# Reshaping a minibinder against N-acetylglutamate synthase

The surface this binder covers combines hydrophobic patches, exposed backbone and scattered charges, spread over helices, strands and loops. It belongs to a GNAT-family N-acetylglutamate synthase from Bacteroidota, and the sequence shown may be just one domain.

Target: MHVKIQPYQEDHKDEIANLILDIQQREFHIAISLNDQPDLLDIRNFYRRGNGNFWCAISTEGEVIGTIALIDMGDGMGAIRKMFVREDWRGKDKNVASSLLYTLETWALNYGIKTLYLGTVDVLKAAQRFYNREGFVVVDAADLPASFPRMPVDTLFFKKDLFSTIL

Starting binder, 87 residues in three helices: MLSEEFKREFWKKFFEFFYEKMKEFRKKGEKNFSEKEDEIFEEFLKEFSKEYKVSEKEIELLKELYKEERGPFLLAFVEFLPEEFRD

All structures and outcomes here come from computational prediction, so real binding may differ. Each candidate is made from, and compared with, the working design, meaning the best so far.

## R to Y at position 26, E to D at position 79

Binder R26, in helix 1, rests on target F28 and hydrogen-bonds to the E27 backbone. Binder E79, in helix 3, lies against target R81 and M151 and holds K82 by a salt bridge and a backbone hydrogen bond. What follows from swapping both?

Prediction: The pair is expected to impair binding severely, leaving no reliable pose. The shorter aspartate may fall short of K82, but either swap could be responsible.

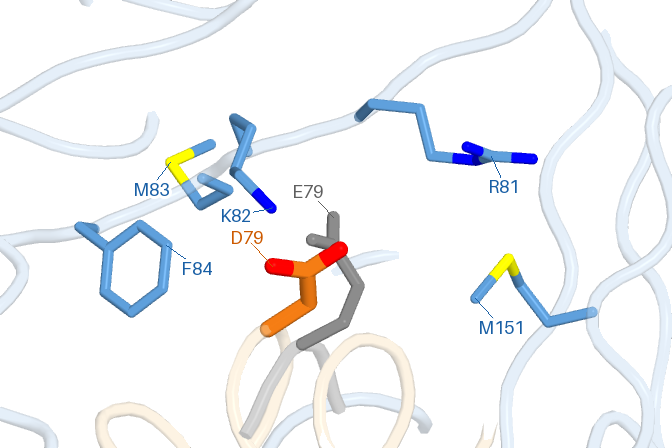
E to D at position 79 near target R81, K82 and M151, with the old side chain gray, the new one orange and target residues blue. The close-ups each come from a single predicted structure, whose polar contacts are dashed; a bond that most other predictions lack is treated as absent in the text.

## R to F at position 26, E to Q at position 37

Binder R26 meets target E27 and F28, while binder E37, in helix 2, only grazes target I30 and A31. What does removing both charges do?

Prediction: Computed binding hardly changes, and the working design stays. F26 lies against target F28 and H29, perhaps making up for the lost hydrogen bond. Binder Q37 makes no lasting contact.

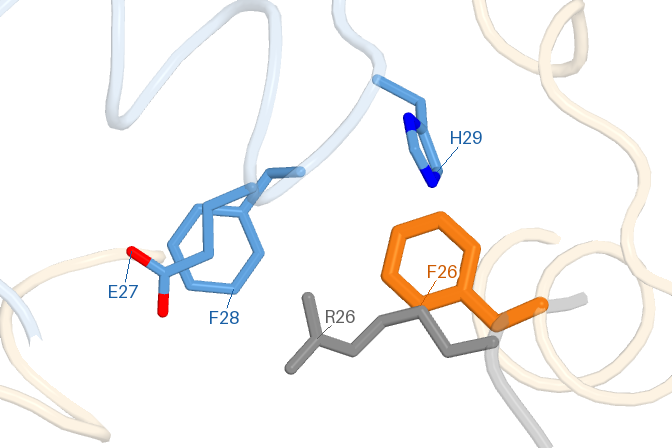
R to F at position 26 beside target E27, F28 and H29.

## Y to E at position 19, F to E at position 80

Binder Y19, in helix 1, covers target V123 and L124. Binder F80, in helix 3, sits among target G119, T120, V121, M151, V153 and D154. How do glutamates fare here?

Prediction: This candidate is predicted to impair binding greatly, and no dependable complex emerges. Both swaps put charge against largely nonpolar surfaces, a likely cost that cannot be divided between them.

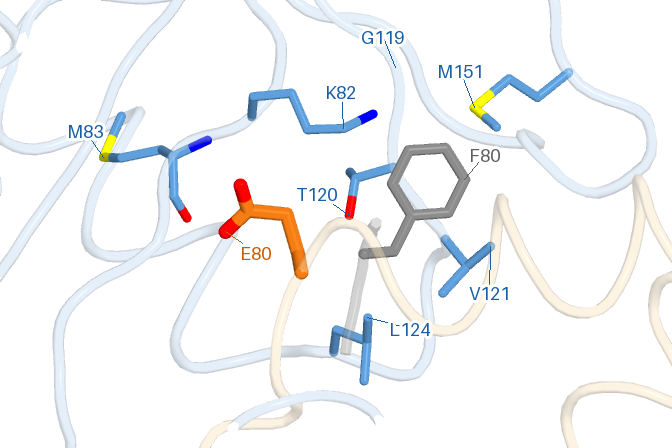
F to E at position 80, overlaid on the earlier pose, near target G119, V121 and M151.

## F to L at position 15, E to D at position 84

Binder F15, in helix 1, touches target V121, V123, L124 and V153. Binder E84, in helix 3, hydrogen-bonds to the backbone of target K125, A126 and A127. What happens with smaller side chains?

Prediction: A large loss of binding is predicted, with the binder's placement uncertain. Leucine may underfill the hydrophobic patch, or aspartate may miss the backbone groups.

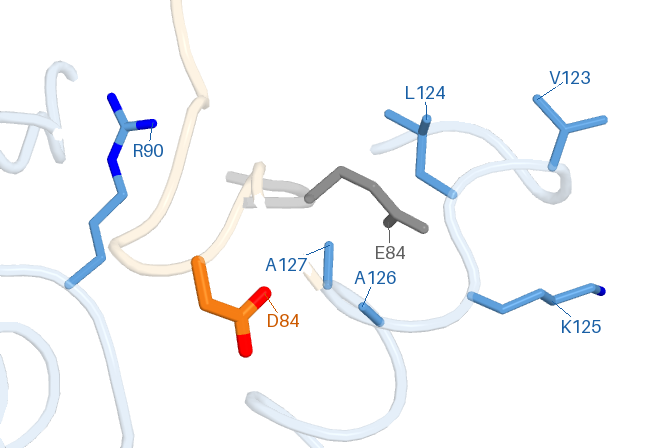
E to D at position 84, overlaid on the earlier pose, near target K125, A126 and A127.

## E to Q at position 79

Binder E79 touches target R81 and M151 and pairs with K82. How much does its charge matter?

Prediction: Modelled binding is about the same, so the swap is not kept. Q79 loses the salt bridge but retains the packing and the hydrogen bond to the K82 backbone, suggesting that reach and hydrogen bonding matter more than charge.

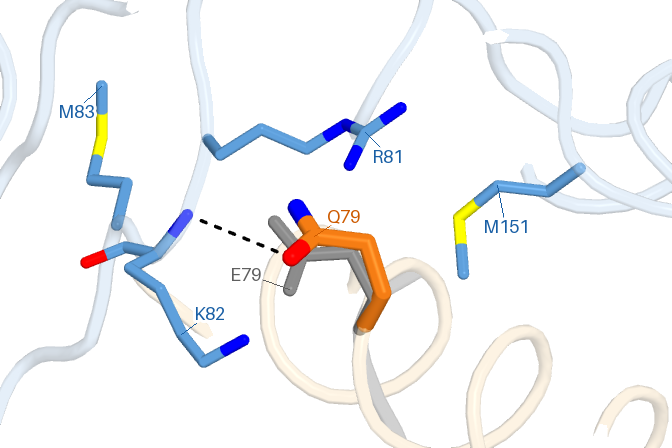
E to Q at position 79 beside target R81, K82 and M151.

## R to F at position 26, G to P at position 71

Binder R26 contacts target E27 and F28, whereas binder G71, in helix 3, has no steady partner. What does this combination do?

Prediction: It is expected to impair binding sharply, and no trustworthy pose remains. Since F26 is tolerated in an earlier pair, suspicion falls on proline, which can distort a helix, though it is not tested alone.

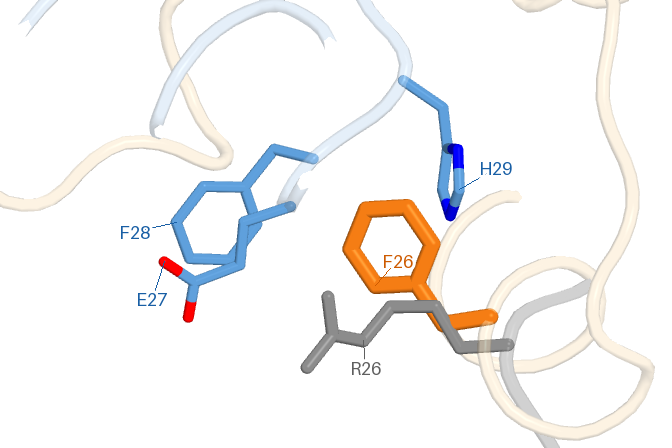
R to F at position 26, overlaid on the earlier pose, near target E27, F28 and H29.

## F to D at position 80

Binder F80 fills the pocket lined by target V121, M151, V153 and D154. How does a small acid compare?

Prediction: This swap alone is predicted to impair binding drastically, with no settled pose. Aspartate probably loses packing while placing negative charge beside target D154.

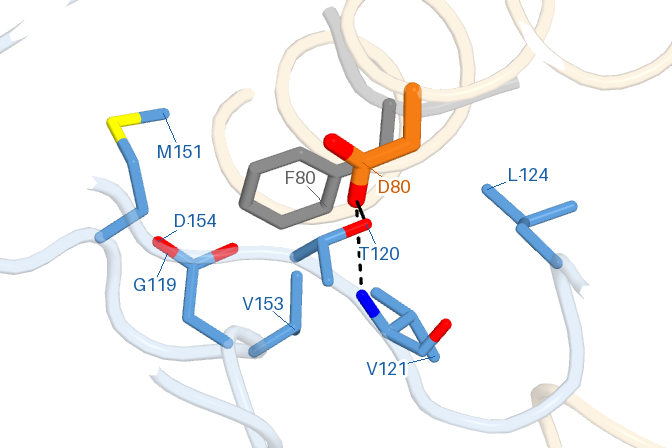
F to D at position 80 among target V121, M151, V153 and D154.

## L to R at position 75

Binder L75, in helix 3, leans on target I32 and Q37. What does a long, positive side chain bring?

Prediction: Binding is predicted to stay level, and L75 remains. R75 still touches I32, plausibly through its nonpolar stem, but gains no salt bridge. Binder E83 also loses hold of target Y131.

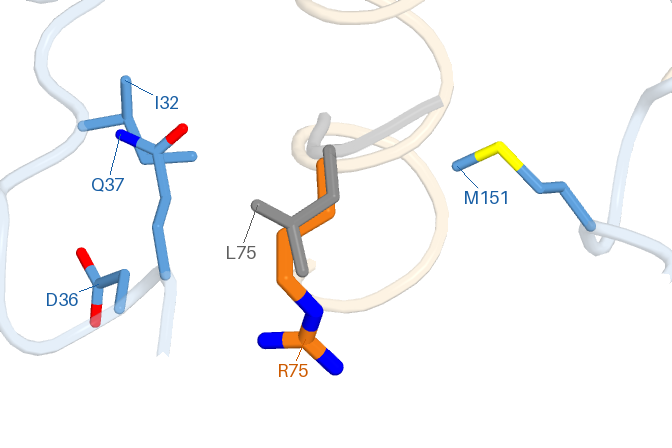
L to R at position 75 near target I32, D36 and Q37.

## L to F at position 74

Binder L74, in helix 3, just brushes target I30 and I32. What does more bulk do?

Prediction: The swap makes little difference to computed binding and is dropped. F74 settles against target I30 as binder F33 leaves it, so one contact apparently replaces another.

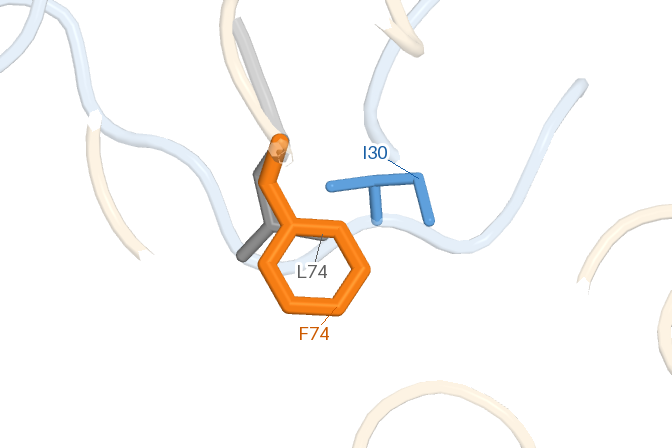
L to F at position 74 beside target I30.

## K to Y at position 12, F to H at position 77

Binder K12, in helix 1, forms a salt bridge with target D122 and touches T155. Binder F77, in helix 3, rests on target I30. How does this pair fare?

Prediction: Modelled binding is heavily impaired, and the complex is poorly defined. Tyrosine cannot form the salt bridge and histidine is a more polar partner for I30; either might explain it.

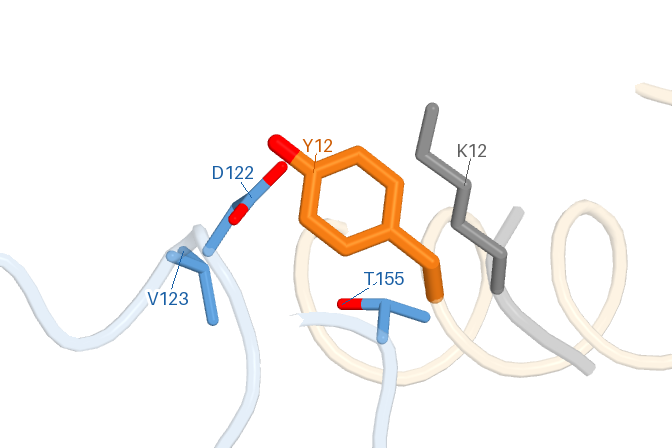
K to Y at position 12 near target D122, V123 and T155.

## F to Y at position 80

Binder F80 contacts target G119, T120, V121, M151, V153 and D154. What does an added hydroxyl do?

Prediction: The swap is predicted to improve binding, and this candidate becomes the working design. Y80 keeps those contacts and adds hydrogen bonds to the G119 backbone and D154. Satisfying these polar groups seems to outweigh losses elsewhere, including binder E83's bond to target Y131.

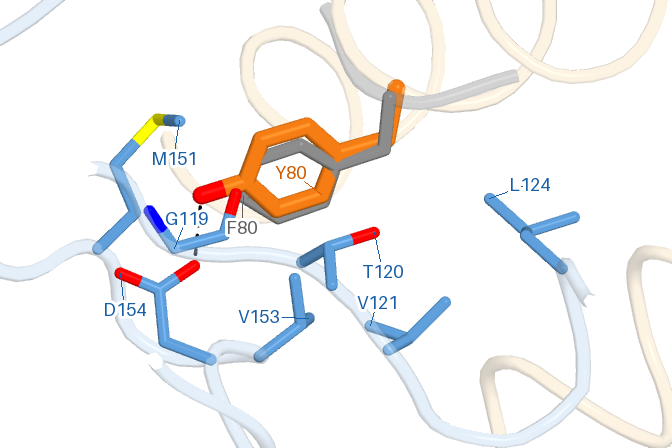
F to Y at position 80 among target G119, V121, M151 and D154.

## V to L at position 54, G to K at position 71

Neither binder V54, in a loop, nor binder G71 has a steady target contact. What comes of enlarging them?

Prediction: Together they are expected to improve binding, and both are carried forward. K71 touches target I32 and forms a salt bridge with D36, while binder L74 now meets target I30 and I32. L54 stays off the interface. The lysine is the more visible explanation, but the swaps are not separated.

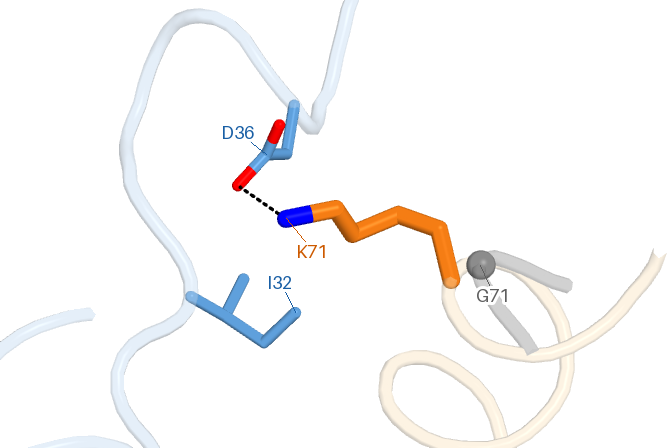
G to K at position 71 beside target I32 and D36.

## E to Q at position 83, R to L at position 86

Binder E83, in helix 3, now only skims target M83, T120, A127 and Y131. Binder R86, in the tail, lies on target M83, V85, A97 and F130 and hydrogen-bonds to Y131. What if both become neutral?

Prediction: An improvement in binding is predicted, so both swaps join the working design. Q83 nestles against target M83 and Y131 and takes over the hydrogen bond to Y131. L86 keeps the hydrophobic contacts, and its backbone bonds to that of target G91. This nonpolar patch may prefer uncharged partners, though the credit belongs to the pair.

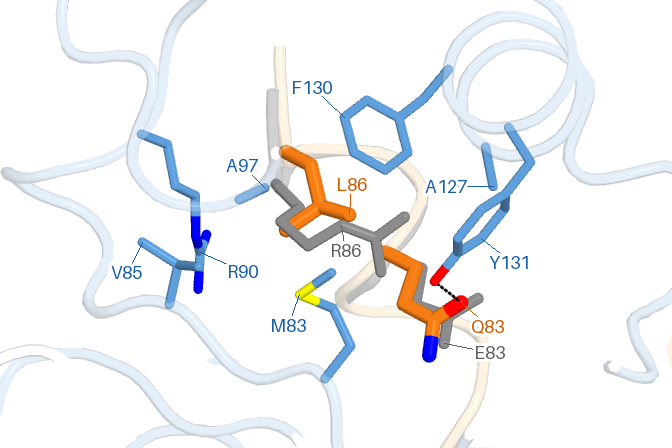
R to L at position 86 and E to Q at position 83 near target M83, V85, F130 and Y131.

## Y to Q at position 80

Binder Y80 fills its pocket and hydrogen-bonds to target G119 and D154. What happens without the ring?

Prediction: Expected binding is roughly unchanged, and Y80 stays. Q80 preserves both hydrogen bonds and still touches target V121, M151 and V153, suggesting that a donor with enough reach can replace the aromatic side chain.

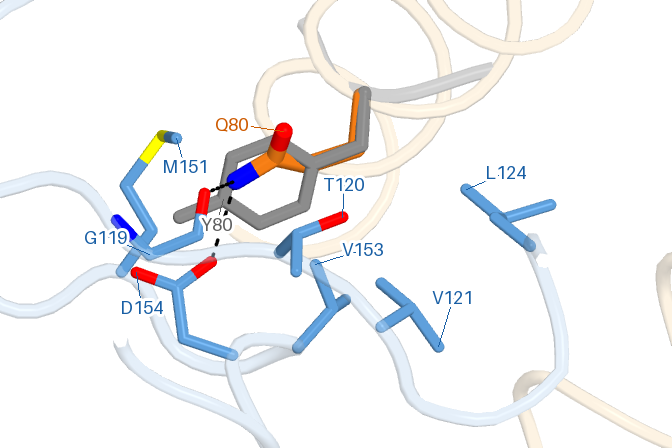
Y to Q at position 80 among target G119, V121, M151 and D154.

## E to Q at position 37, Y to K at position 80

Binder E37 lightly touches target I30 and A31, and binder Y80 bonds to target G119 and D154. How do an amide and a positive charge compare?

Prediction: No clear change in binding is predicted, and neither swap is kept. Binder Q37 remains peripheral. K80 packs only against target V121, but bonds to the G119 backbone and forms a salt bridge with D154, which probably compensates.

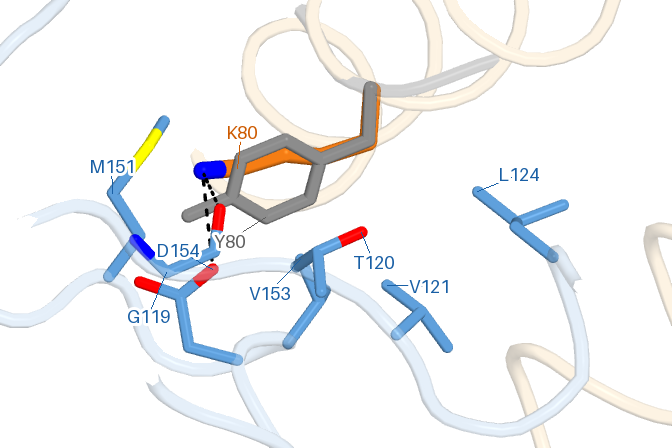
Y to K at position 80 among target G119, V121 and D154.

## E to L at position 37

Binder E37 sits at the fringe of target I30 and A31. What does a hydrophobic side chain do there?

Prediction: Leucine is predicted to impair binding and is discarded. L37 finds no steady partner, while binder M22 and L74 lose target I30. Other contacts appear, however, so the cause is unclear.

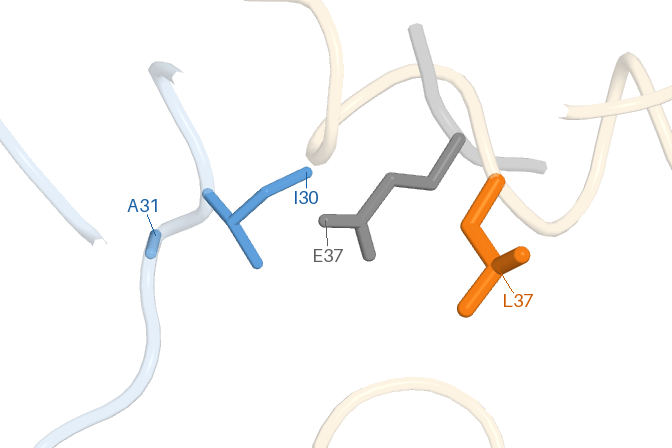
E to L at position 37 near target I30 and A31.

## Y to V at position 19, E to P at position 79

Binder Y19 covers target V123 and L124, and binder E79 holds target K82. What results from these two swaps?

Prediction: The pair is expected to impair binding greatly. V19 scarcely reaches target L124, P79 only grazes target F84, and the K82 bonds disappear. Lost coverage, a proline-distorted helix or both may be responsible.

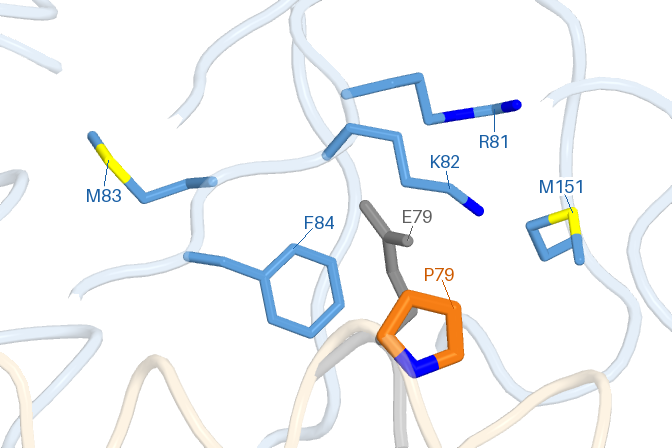
E to P at position 79 near target R81, K82 and F84.

## The final design

The best design combines V to L at position 54, G to K at position 71, F to Y at position 80, E to Q at position 83 and R to L at position 86. Its modelled interface is confident, and it is predicted to bind far better than the start.

Final binder: MLSEEFKREFWKKFFEFFYEKMKEFRKKGEKNFSEKEDEIFEEFLKEFSKEYKLSEKEIELLKELYKEERKPFLLAFVEYLPQEFLD

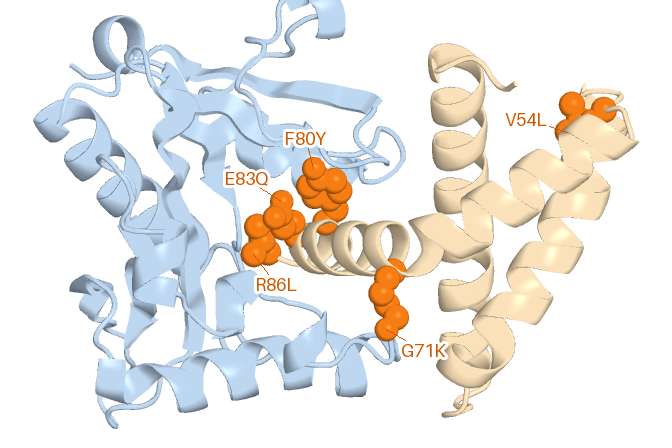
The final complex, with the target pale blue, the binder pale orange and changed side chains as orange spheres.

## What this target wants

The predictions favor a long hydrogen-bond donor at binder position 80, reaching target G119 and D154: tyrosine improves on phenylalanine, and glutamine or lysine can stand in. They also favor, as parts of paired swaps, lysine at 71 facing target D36, glutamine at 83 facing Y131, and leucine at 86 on the patch around F130.

Position 79 accepts glutamate or glutamine against the target K82 backbone, while 26, 74 and 75 allow some variation. Binder K12, F15, Y19, F77 and E84 seem worth preserving for their salt bridge, hydrophobic packing and backbone hydrogen bonds, although each is changed only in a pair.

The predictions argue against an acid at 80 and leucine at 37 and, less directly, against proline at 71 or 79 and shortened acids at 79 or 84.